# Minibinder substitutions against an HPF/RaiA family protein

The target is an HPF/RaiA family ribosome-associated protein from a Caldilineaceae bacterium.

Target sequence: MTQQNFTFEFLNEIQQLPADAEDRMRQEAESRLQMLGQGRSDLIGAAVSLEPIAETQGKPYLYQARVVAYVRPENIAGVAKGDDPAGALKEALDAVERQVRAQRERLQERTRQAATLGSNERLYELTAHEIYETYAGDVMPDVWLERSRDEIAADLMREAKLNQGDAFYVADQLLVVAEELVDDPTAQRAN

Starting binder sequence: SSSRRRNRRRALPLLIALYFLLREYIEAIENGASDDEIEELRRQAIEQELKIAKFLAEVEKEAQ

In silico complex, binder last:
């Protein structure tokens, strides 16, 4: 119910891998990654790639599996190598699962004190803060507020190709975020 | 600033697009739009979020 539209991609570059072996590996990876995201809104997709990384006389003997979980706030990748593609994939999946669970534990501790909005409203607020942090960088909020609304909008029109109305709207939201951080440095943020 | 932060700035247009989609989604719910309209906005927001995640993954791969 809560997990919909999970996007799974699987790219196999190992030409010698039998089709039935590839199918079993794809099914296992998809099943494990879907289970990892079940009941959660943070994991929206994953990609798996398999490739040979060493060969002798045209015969591959070492393989790499790469698994990327598309999870907020930061994508998680696992890479493993081995002489067995299925084994390498299993190790990469294990690594991704451990890291996703570890990230979730860290986030649970940070959000325990915050008032909880619905997941969509929280994502909306986190996105505004992420835009602010991406744009403002290391500049302290009180220093950043010395910028005029016009300056911020002009930058957004140039850098994000926004029309004037959208640029001013976003500029106003960034100023609100900056003011909130000056007034309450402990304000909830995506970090 | 770090190269990771500089690389994340390249995603700024994609993040802003997500922000407007999420605003539209929330407004649709608050204004009592149809279930079909709300689900379509939800799908578009998830697709945009995936686009951002893939972009950042590619940028990180290039930096290695």
């Amino acid at each position: 119910m809560t997990q919909q539209n999970f996007t799974f991609e699987f790219l196999n570059e190992i030409q010698q891998l039998p089709a039935d072996a590839e199918d079993r590996m794809r099914q296992e990876a998809e099943s494990r990654l879907q289970m990892l995201g079940q009941g959660r809104s943070d994991l929206i997709g994953a990609a798996v790639s398999l490739e040979p990384i060493a060969e002798t006389q045209g015969k591959p003997y070492l393989y790499q599996a790469r698994v990327v979980a598309y999870v907020r706030p930061e994508n998680i990748a696992g890479v493993a190598k081995g002489d067995d593609p299925a084994g390498a994939l299993k190790e990469a999946l294990d690594a991704v699962e451990r890291q996703v669970r570890a990230q979730r534990e860290r986030l649970q501790e940070r959000t325990r004190q915050a008032a909880t909005l619905g997941s969509n409203e929280r994502l909306y607020e986190l996105t505004a803060h992420e835009i602010y942090e991406t744009y403002a960088g290391d500049v302290m909020p009180d220093v950043w507020l010395e910028r005029s609304r016009d300056e911020i909008a002009a930058d957004l029109m140039r850098e994000a190709k926004l029309n004037q109305g959208d640029a001013f709207y976003v500029a106003d939201q960034l100023l609100v975020v900056a003011e909130e951080l000056v007034d309450d440095p402990t304000a909830q943020r995506a970090n | 600033s770090s190269s990771r932060r500089r690389n994340r700035r390249r995603a700024l247009p994609l993040l802003i697009a997500l922000y407007f989609l999420l605003r539209e989604y929330i407004e649709a719910i608050e204004n009592g739009a149809s279930d079909d309209e709300i689900e379509e906005l939800r799908r578009q927001a998830i697709e945009q979020e995936l686009k951002i995640a893939k972009f950042l993954a590619e940028v990180e791969k290039e930096a290695q």

Nothing here is measured: every structure and every effect on binding comes from a computational prediction.

## Design 1: E49Q

With E49Q, predicted affinity falls below that of the parent sequence, here the starting binder. E49, in the binder's second helix, lies against the target's I44 and forms a salt bridge with its R72. Glutamine has nearly the same shape but no charge, and the variant cannot be placed reliably on the target. Losing the charge pair may be the reason. E49 stays.

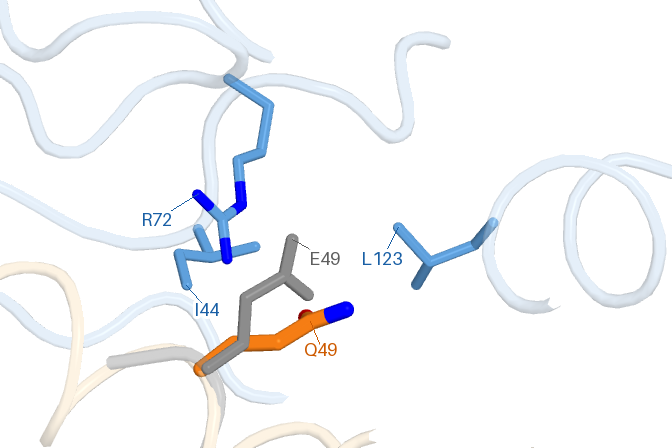
E49Q overlaid on the parent's pose near target I44, R72 and L123, with the old side chain gray, the new one orange and target residues blue. The close-ups each come from a single predicted structure, whose polar contacts are dashed; the text counts only contacts that most of the models share.

## Design 2: S1A, L12Q and Y19E

The affinity expected from S1A, L12Q and Y19E trails that of the parent sequence, and the binding geometry becomes uncertain. S1 has no lasting contact, but the other positions face the target from the binder's first helix. L12 rests on target I131 and T134. Y19 sits among target Y124, T127, A128, I131, Y169 and Q173, with a hydrogen bond to Y124. Polar replacements probably suit this largely nonpolar surface poorly, though their effects cannot be separated. None is kept.

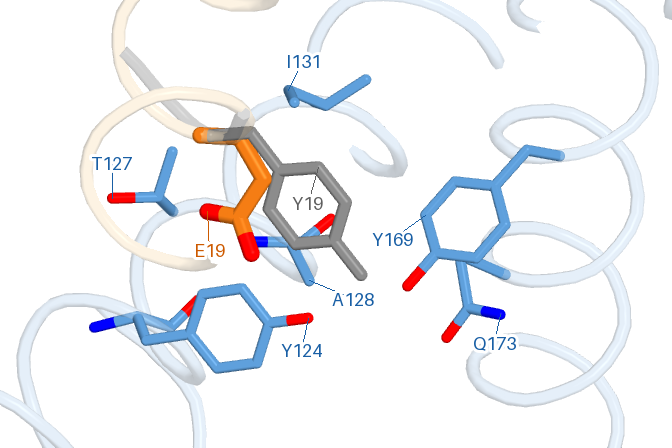
Y19E overlaid on the parent's pose among target Y124, T127, A128, I131, Y169 and Q173.

## Design 3: P13Q

Here P13Q raises predicted binding. Both residues touch the target's A160, but proline lacks a backbone NH and tends to disrupt a helix, so glutamine may let the first helix form more regularly.

The binder also shifts. Its R8, R9 and I26 gain packing against target T134, E159 and L117, respectively. Meanwhile, binder R4 and R8 lose their salt bridges to target E74 and E130, and R9 stops packing against target Y135. The benefit may lie in this overall reseating. P13Q joins the parent sequence.

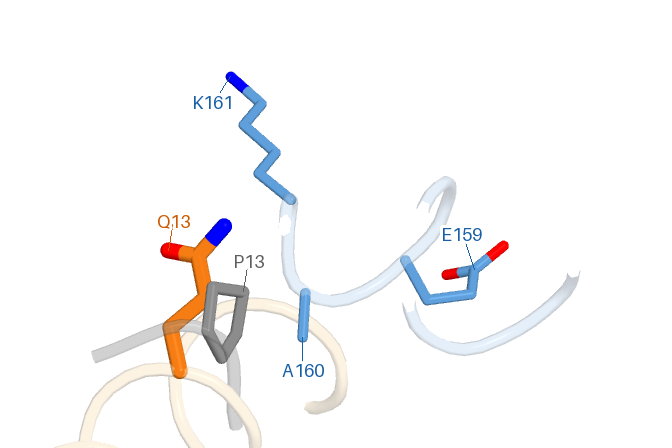
P13Q beside target E159, A160 and K161.

## Design 4: R23K, I26L and E30L

After R23K, I26L and E30L, the modelled interface is much less stable, with no dependable pose. All lie late in the binder's first helix. In the parent, R23 lies against target Y124 and Y169, and I26 against target L117, E121 and Y124. E30 sits near the like charge of target E121.

Removing that repulsion looks sensible, but lysine lacks arginine's flat guanidinium group, and leucine branches differently from isoleucine. Either difference could spoil the fit against the tyrosines. The set is dropped.

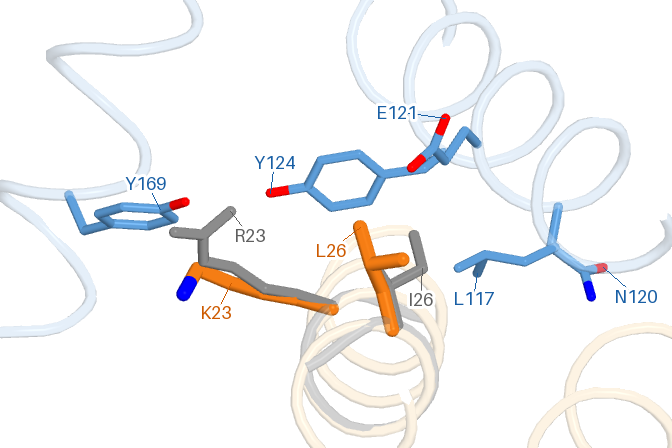
I26L and R23K overlaid on the parent's pose near target L117, N120, E121, Y124 and Y169.

## Design 5: Y19F

Y19F on the binder sends predicted binding sharply down relative to the parent sequence. Y19 now hydrogen bonds to target Y124 and Q173, while also packing against them and T127, A128, I131 and Y169. Phenylalanine keeps the ring and removes the hydroxyl, and no trustworthy complex emerges. This particular parent may depend on the hydroxyl to settle into position, which need not hold in other sequence backgrounds. Y19 is retained.

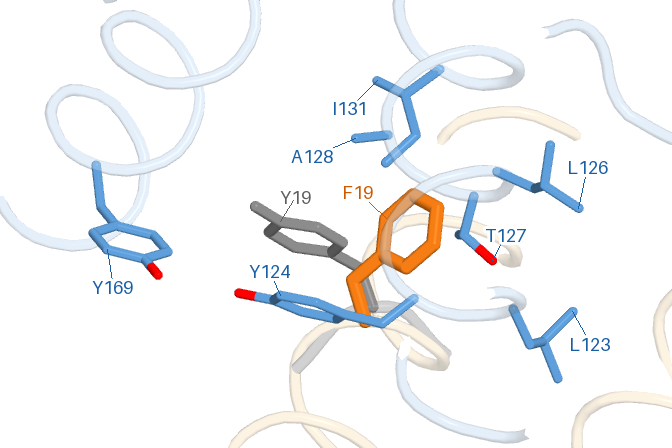
Y19F overlaid on the parent's pose beside target L123, Y124, L126, T127, A128, I131 and Y169.

## Design 6: A11R

With A11R, predicted affinity is greatly diminished, and the binder has no clear placement. A11, in the first helix, only grazes the target's T134. So light a contact does not explain the loss, although a long, charged arginine might crowd a spot that accommodates a methyl group. The alanine stays.

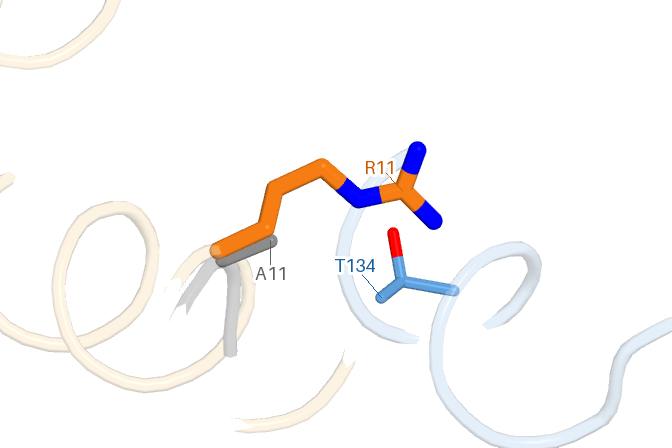
A11R overlaid on the parent's pose next to target T134.

## Design 7: Y19F, Y25F and G32Q

The computed affinity conferred by Y19F, Y25F and G32Q falls far short of the parent's, and the pose is unresolved. The binder again gives up Y19's hydrogen bonds to target Y124 and Q173. It also loses the hydroxyl of Y25, which leans on target N120, and a flexible loop glycine with no regular target contact. Y19F alone causes a large drop in this parent, so the result says little about its companions. All are discarded.

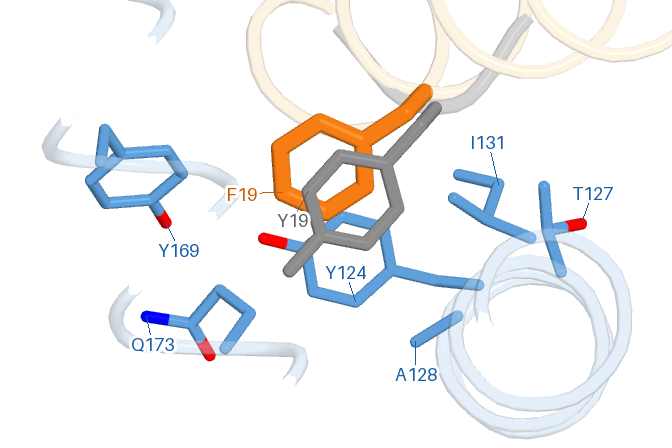
Y19F overlaid on the parent's pose among target Y124, T127, A128, I131, Y169 and Q173.

## Design 8: R9Q, I38F and E49T

Together, R9Q, I38F and E49T lower predicted binding steeply and leave no convincing pose. Binder R9 forms a salt bridge with target E159, which neutral glutamine cannot reproduce. In the second helix, I38 just brushes target Q113, and E49 now only skims target L123. The lost charge pair is a reasonable suspect, but a bulky phenylalanine or a helix-unfriendly threonine could also contribute. The parent sequence is unchanged.

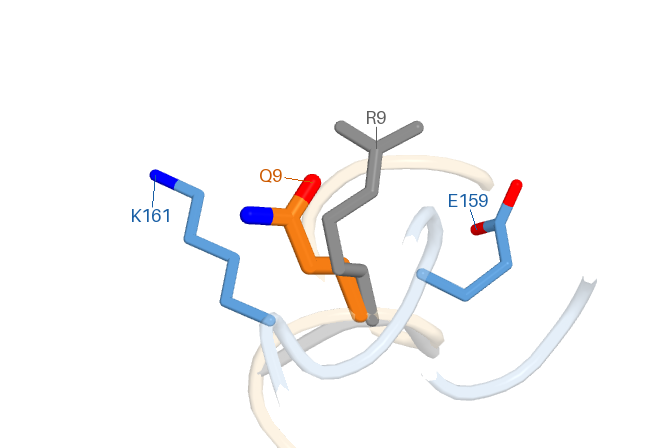
R9Q overlaid on the parent's pose near target E159 and K161.

## Design 9: I26R

The modelled interface after I26R is far less stable than the parent's. Binder I26 fits against target L117, E121 and Y124. Arginine could in principle pair with E121, yet the variant finds no well-defined position on the target. A compact, branched hydrophobic side chain seems to serve this patch better than a long, charged one. I26 remains.

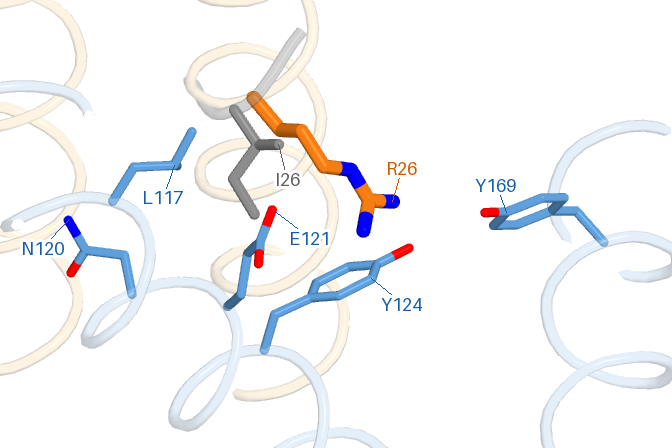
I26R overlaid on the parent's pose near target L117, N120, E121, Y124 and Y169.

## Design 10: F20L, E37R and E60A

With F20L, E37R and E60A on the binder, predicted binding goes up. In the first helix, F20 packs against target D166, Y169 and V170, while the smaller leucine keeps D166 and Y169. Binder R8 also loses its packing against target T134.

Positions 37 and 60, in the second helix, have no consistent target contact before or after. Replacing their glutamates makes the binder more positive, which could suit this acidic target surface, but no single substitution can be credited. All three are carried forward.

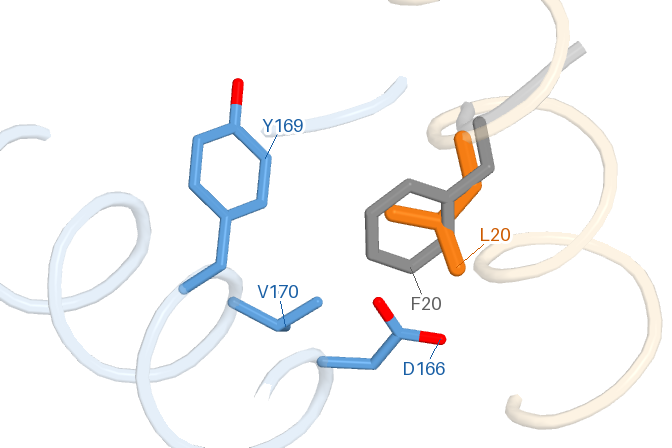
F20L beside target D166, Y169 and V170.

## Design 11: R8K, Q13K and R23I

With R8K, Q13K and R23I, expected affinity drops far below the parent's, and the complex is no longer predicted with confidence. Binder R8 hydrogen bonds to the backbone of target T134 and Y135, an arrangement that lysine's shorter side chain may not match. Q13K puts a charge against target A160, and R23I replaces the long side chain lying on target Y124 and Y169. Any of these could matter, and none is adopted.

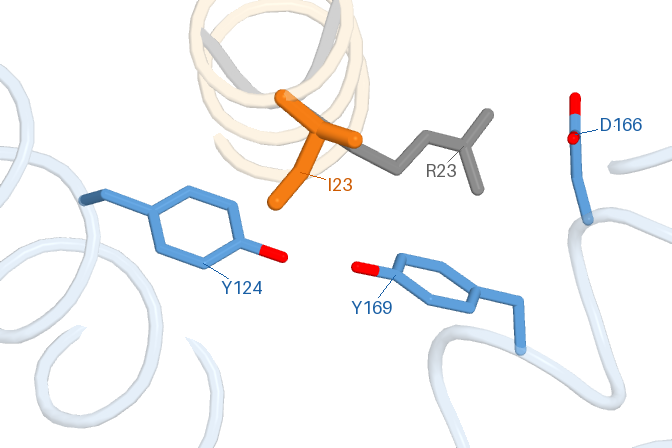
R23I overlaid on the parent's pose near target Y124, D166 and Y169.

## Design 12: E62Q

The predicted affinity conferred by E62Q roughly equals that of the parent sequence. Position 62 lies near the end of the binder's second helix, where neither residue holds a contact with the target. Removing a negative charge evidently does not help everywhere. The parent keeps E62.

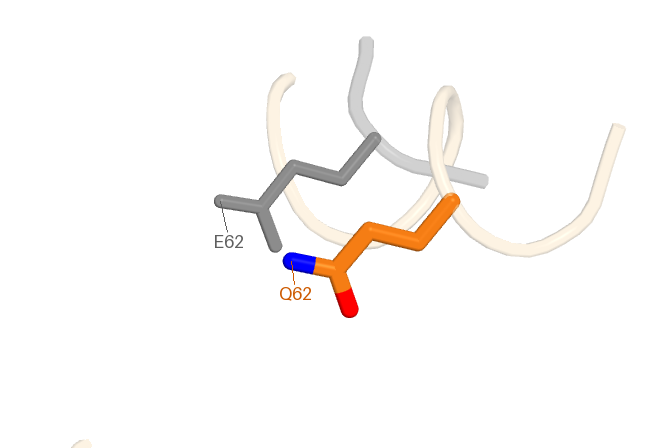
E62Q, with no target residue close enough to draw.

## Design 13: E24D

Here E24D strengthens predicted binding. It shortens an acidic side chain in the binder's first helix, and neither version engages the target steadily. Next door, binder R23 stops packing against target Y124. The contacts do not account for the gain, which may be indirect. D24 becomes part of the parent sequence.

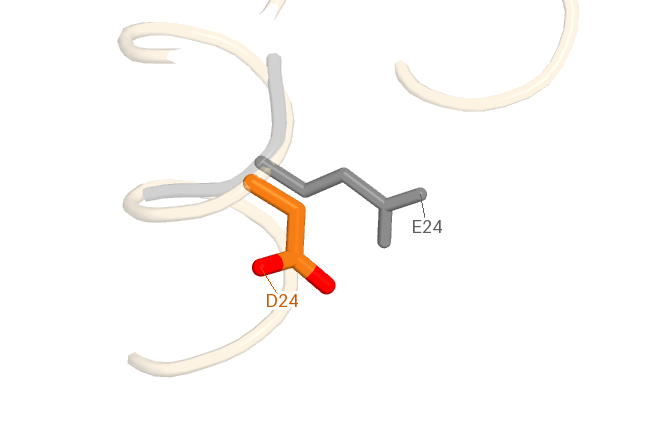
E24D, with no target residue within drawing range.

## Design 14: I16V, R23N and Y25W

After I16V, R23N and Y25W, the interface is predicted to be much less stable. Valine at binder position 16 still meets target I131 and L162 but no longer reaches V170. R23 now forms a salt bridge with target D166 and lies against Y169. Asparagine loses the bridge, though it touches target Y124 and Y169 and hydrogen bonds to the latter.

Tryptophan at position 25 keeps target N120 but loses L117, and binder L22 loses N120. Thinner packing and the missing charge pair plausibly outweigh the new contacts. The substitutions are set aside.

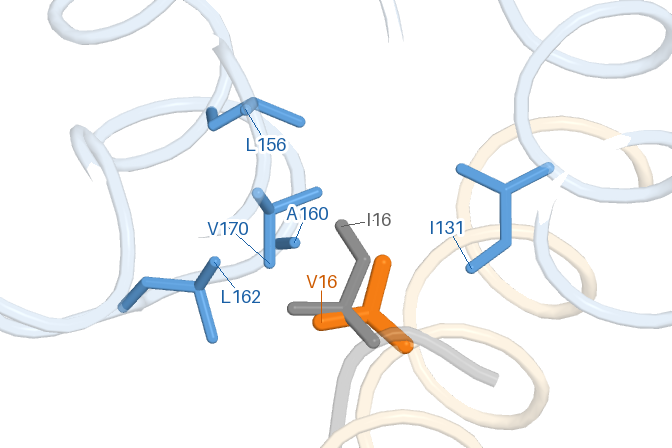
I16V beside target I131, L156, A160, L162 and V170.

## Design 15: Y25F

Y25F on the binder leaves predicted binding about level with the parent sequence. Tyrosine rests on target L117 and N120, whereas phenylalanine rests on T116 and N120. The hydroxyl appears dispensable here, with either ring able to cover this edge of the site. With no clear gain, Y25 stays.

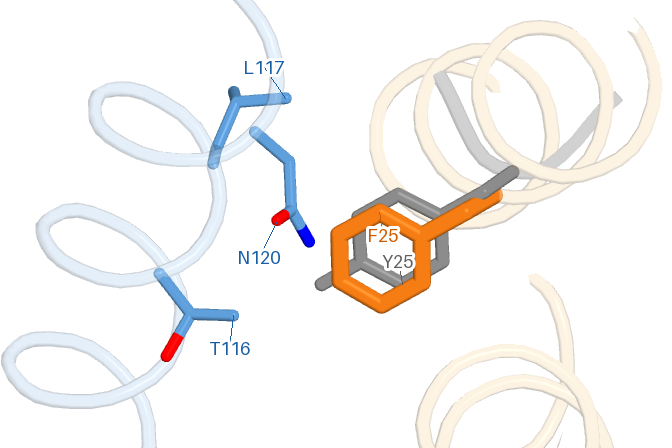
Y25F beside target T116, L117 and N120.

## Design 16: Y19F, S34P and R42N

With Y19F, S34P and R42N, predicted affinity improves over the parent sequence. Binder F19 gives up tyrosine's hydrogen bonds but retains all its packing partners and adds target V170. In the second helix, R42 makes only glancing contact with target T116, while N42 hydrogen bonds to target N120. P34 stays clear of the target and may stiffen the loop between the binder's helices.

Y19F is very costly in designs 5 and 7, so context apparently matters. Its new companions, or the substitutions adopted since then, may make the hydroxyl unnecessary. This does not show that F19 itself helps. All three are kept.

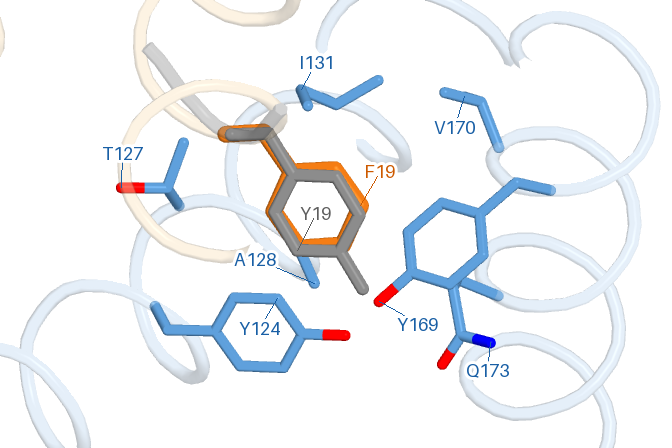
Y19F among target Y124, T127, A128, I131, Y169, V170 and Q173.

## Design 17: F19E

The affinity expected from F19E lies far below the parent's, and the binder adopts a different pose. F19 fills the pocket formed by target Y124, T127, A128, I131, Y169, V170 and Q173. Glutamate retains only Y169, forming a salt bridge with target R149 and approaching the like charge of target D172. Burying a carboxylate in the original pocket is probably too costly, consistent with design 2. F19 stays.

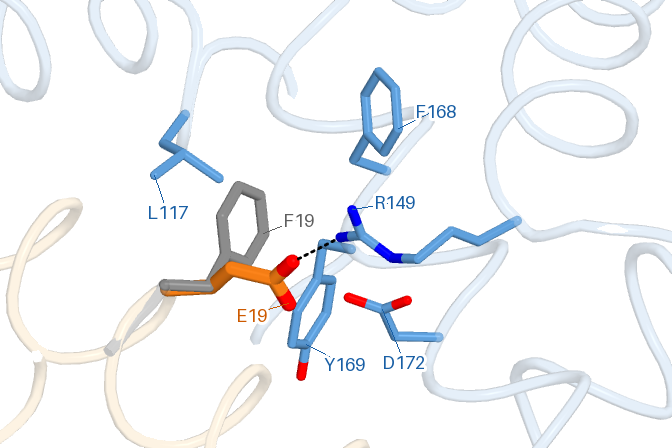
F19E near target L117, R149, F168, Y169 and D172, with the old binder overlaid on the new pose.

## The final sequence

The best overall is design 16, which carries P13Q, Y19F, F20L, E24D, S34P, E37R, R42N and E60A. Its interface is modelled with confidence, and its predicted binding is far better than the starting binder's.

Final binder sequence: SSSRRRNRRRALQLLIALFLLLRDYIEAIENGAPDDRIEELNRQAIEQELKIAKFLAEVAKEAQ

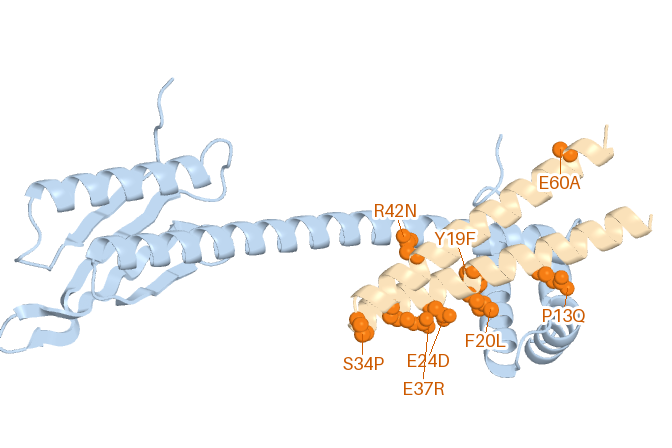
The final complex, with the target pale blue, the binder pale orange and side chains that differ from the start shown as orange spheres.

## What this target wants from a binder

The predictions favor a proline-free first helix laying hydrophobic side chains along the target's helices. At its center, position 19 calls for an aromatic ring in the pocket around target Y124, I131 and Y169, with the choice of tyrosine or phenylalanine depending on the remaining sequence. Binder L12, L15, I16, L18, L20 and L22 extend the packing. Farther along, I26 covers target E121 and Y124, and either tyrosine or phenylalanine suits position 25.

Polar contacts border this strip. Binder R8 and Q13 hydrogen bond to the target's backbone, R9 and R23 pair with target E159 and D166, and N42 reaches target N120. Every design replacing R8, R9 or R23 fares much worse in prediction, though always alongside other substitutions.

The predictions argue against glutamate at position 19 and arginine at 11 or 26. They also favor testing positions away from the interface, such as 24, and revisiting a conservative substitution once the surrounding sequence has changed.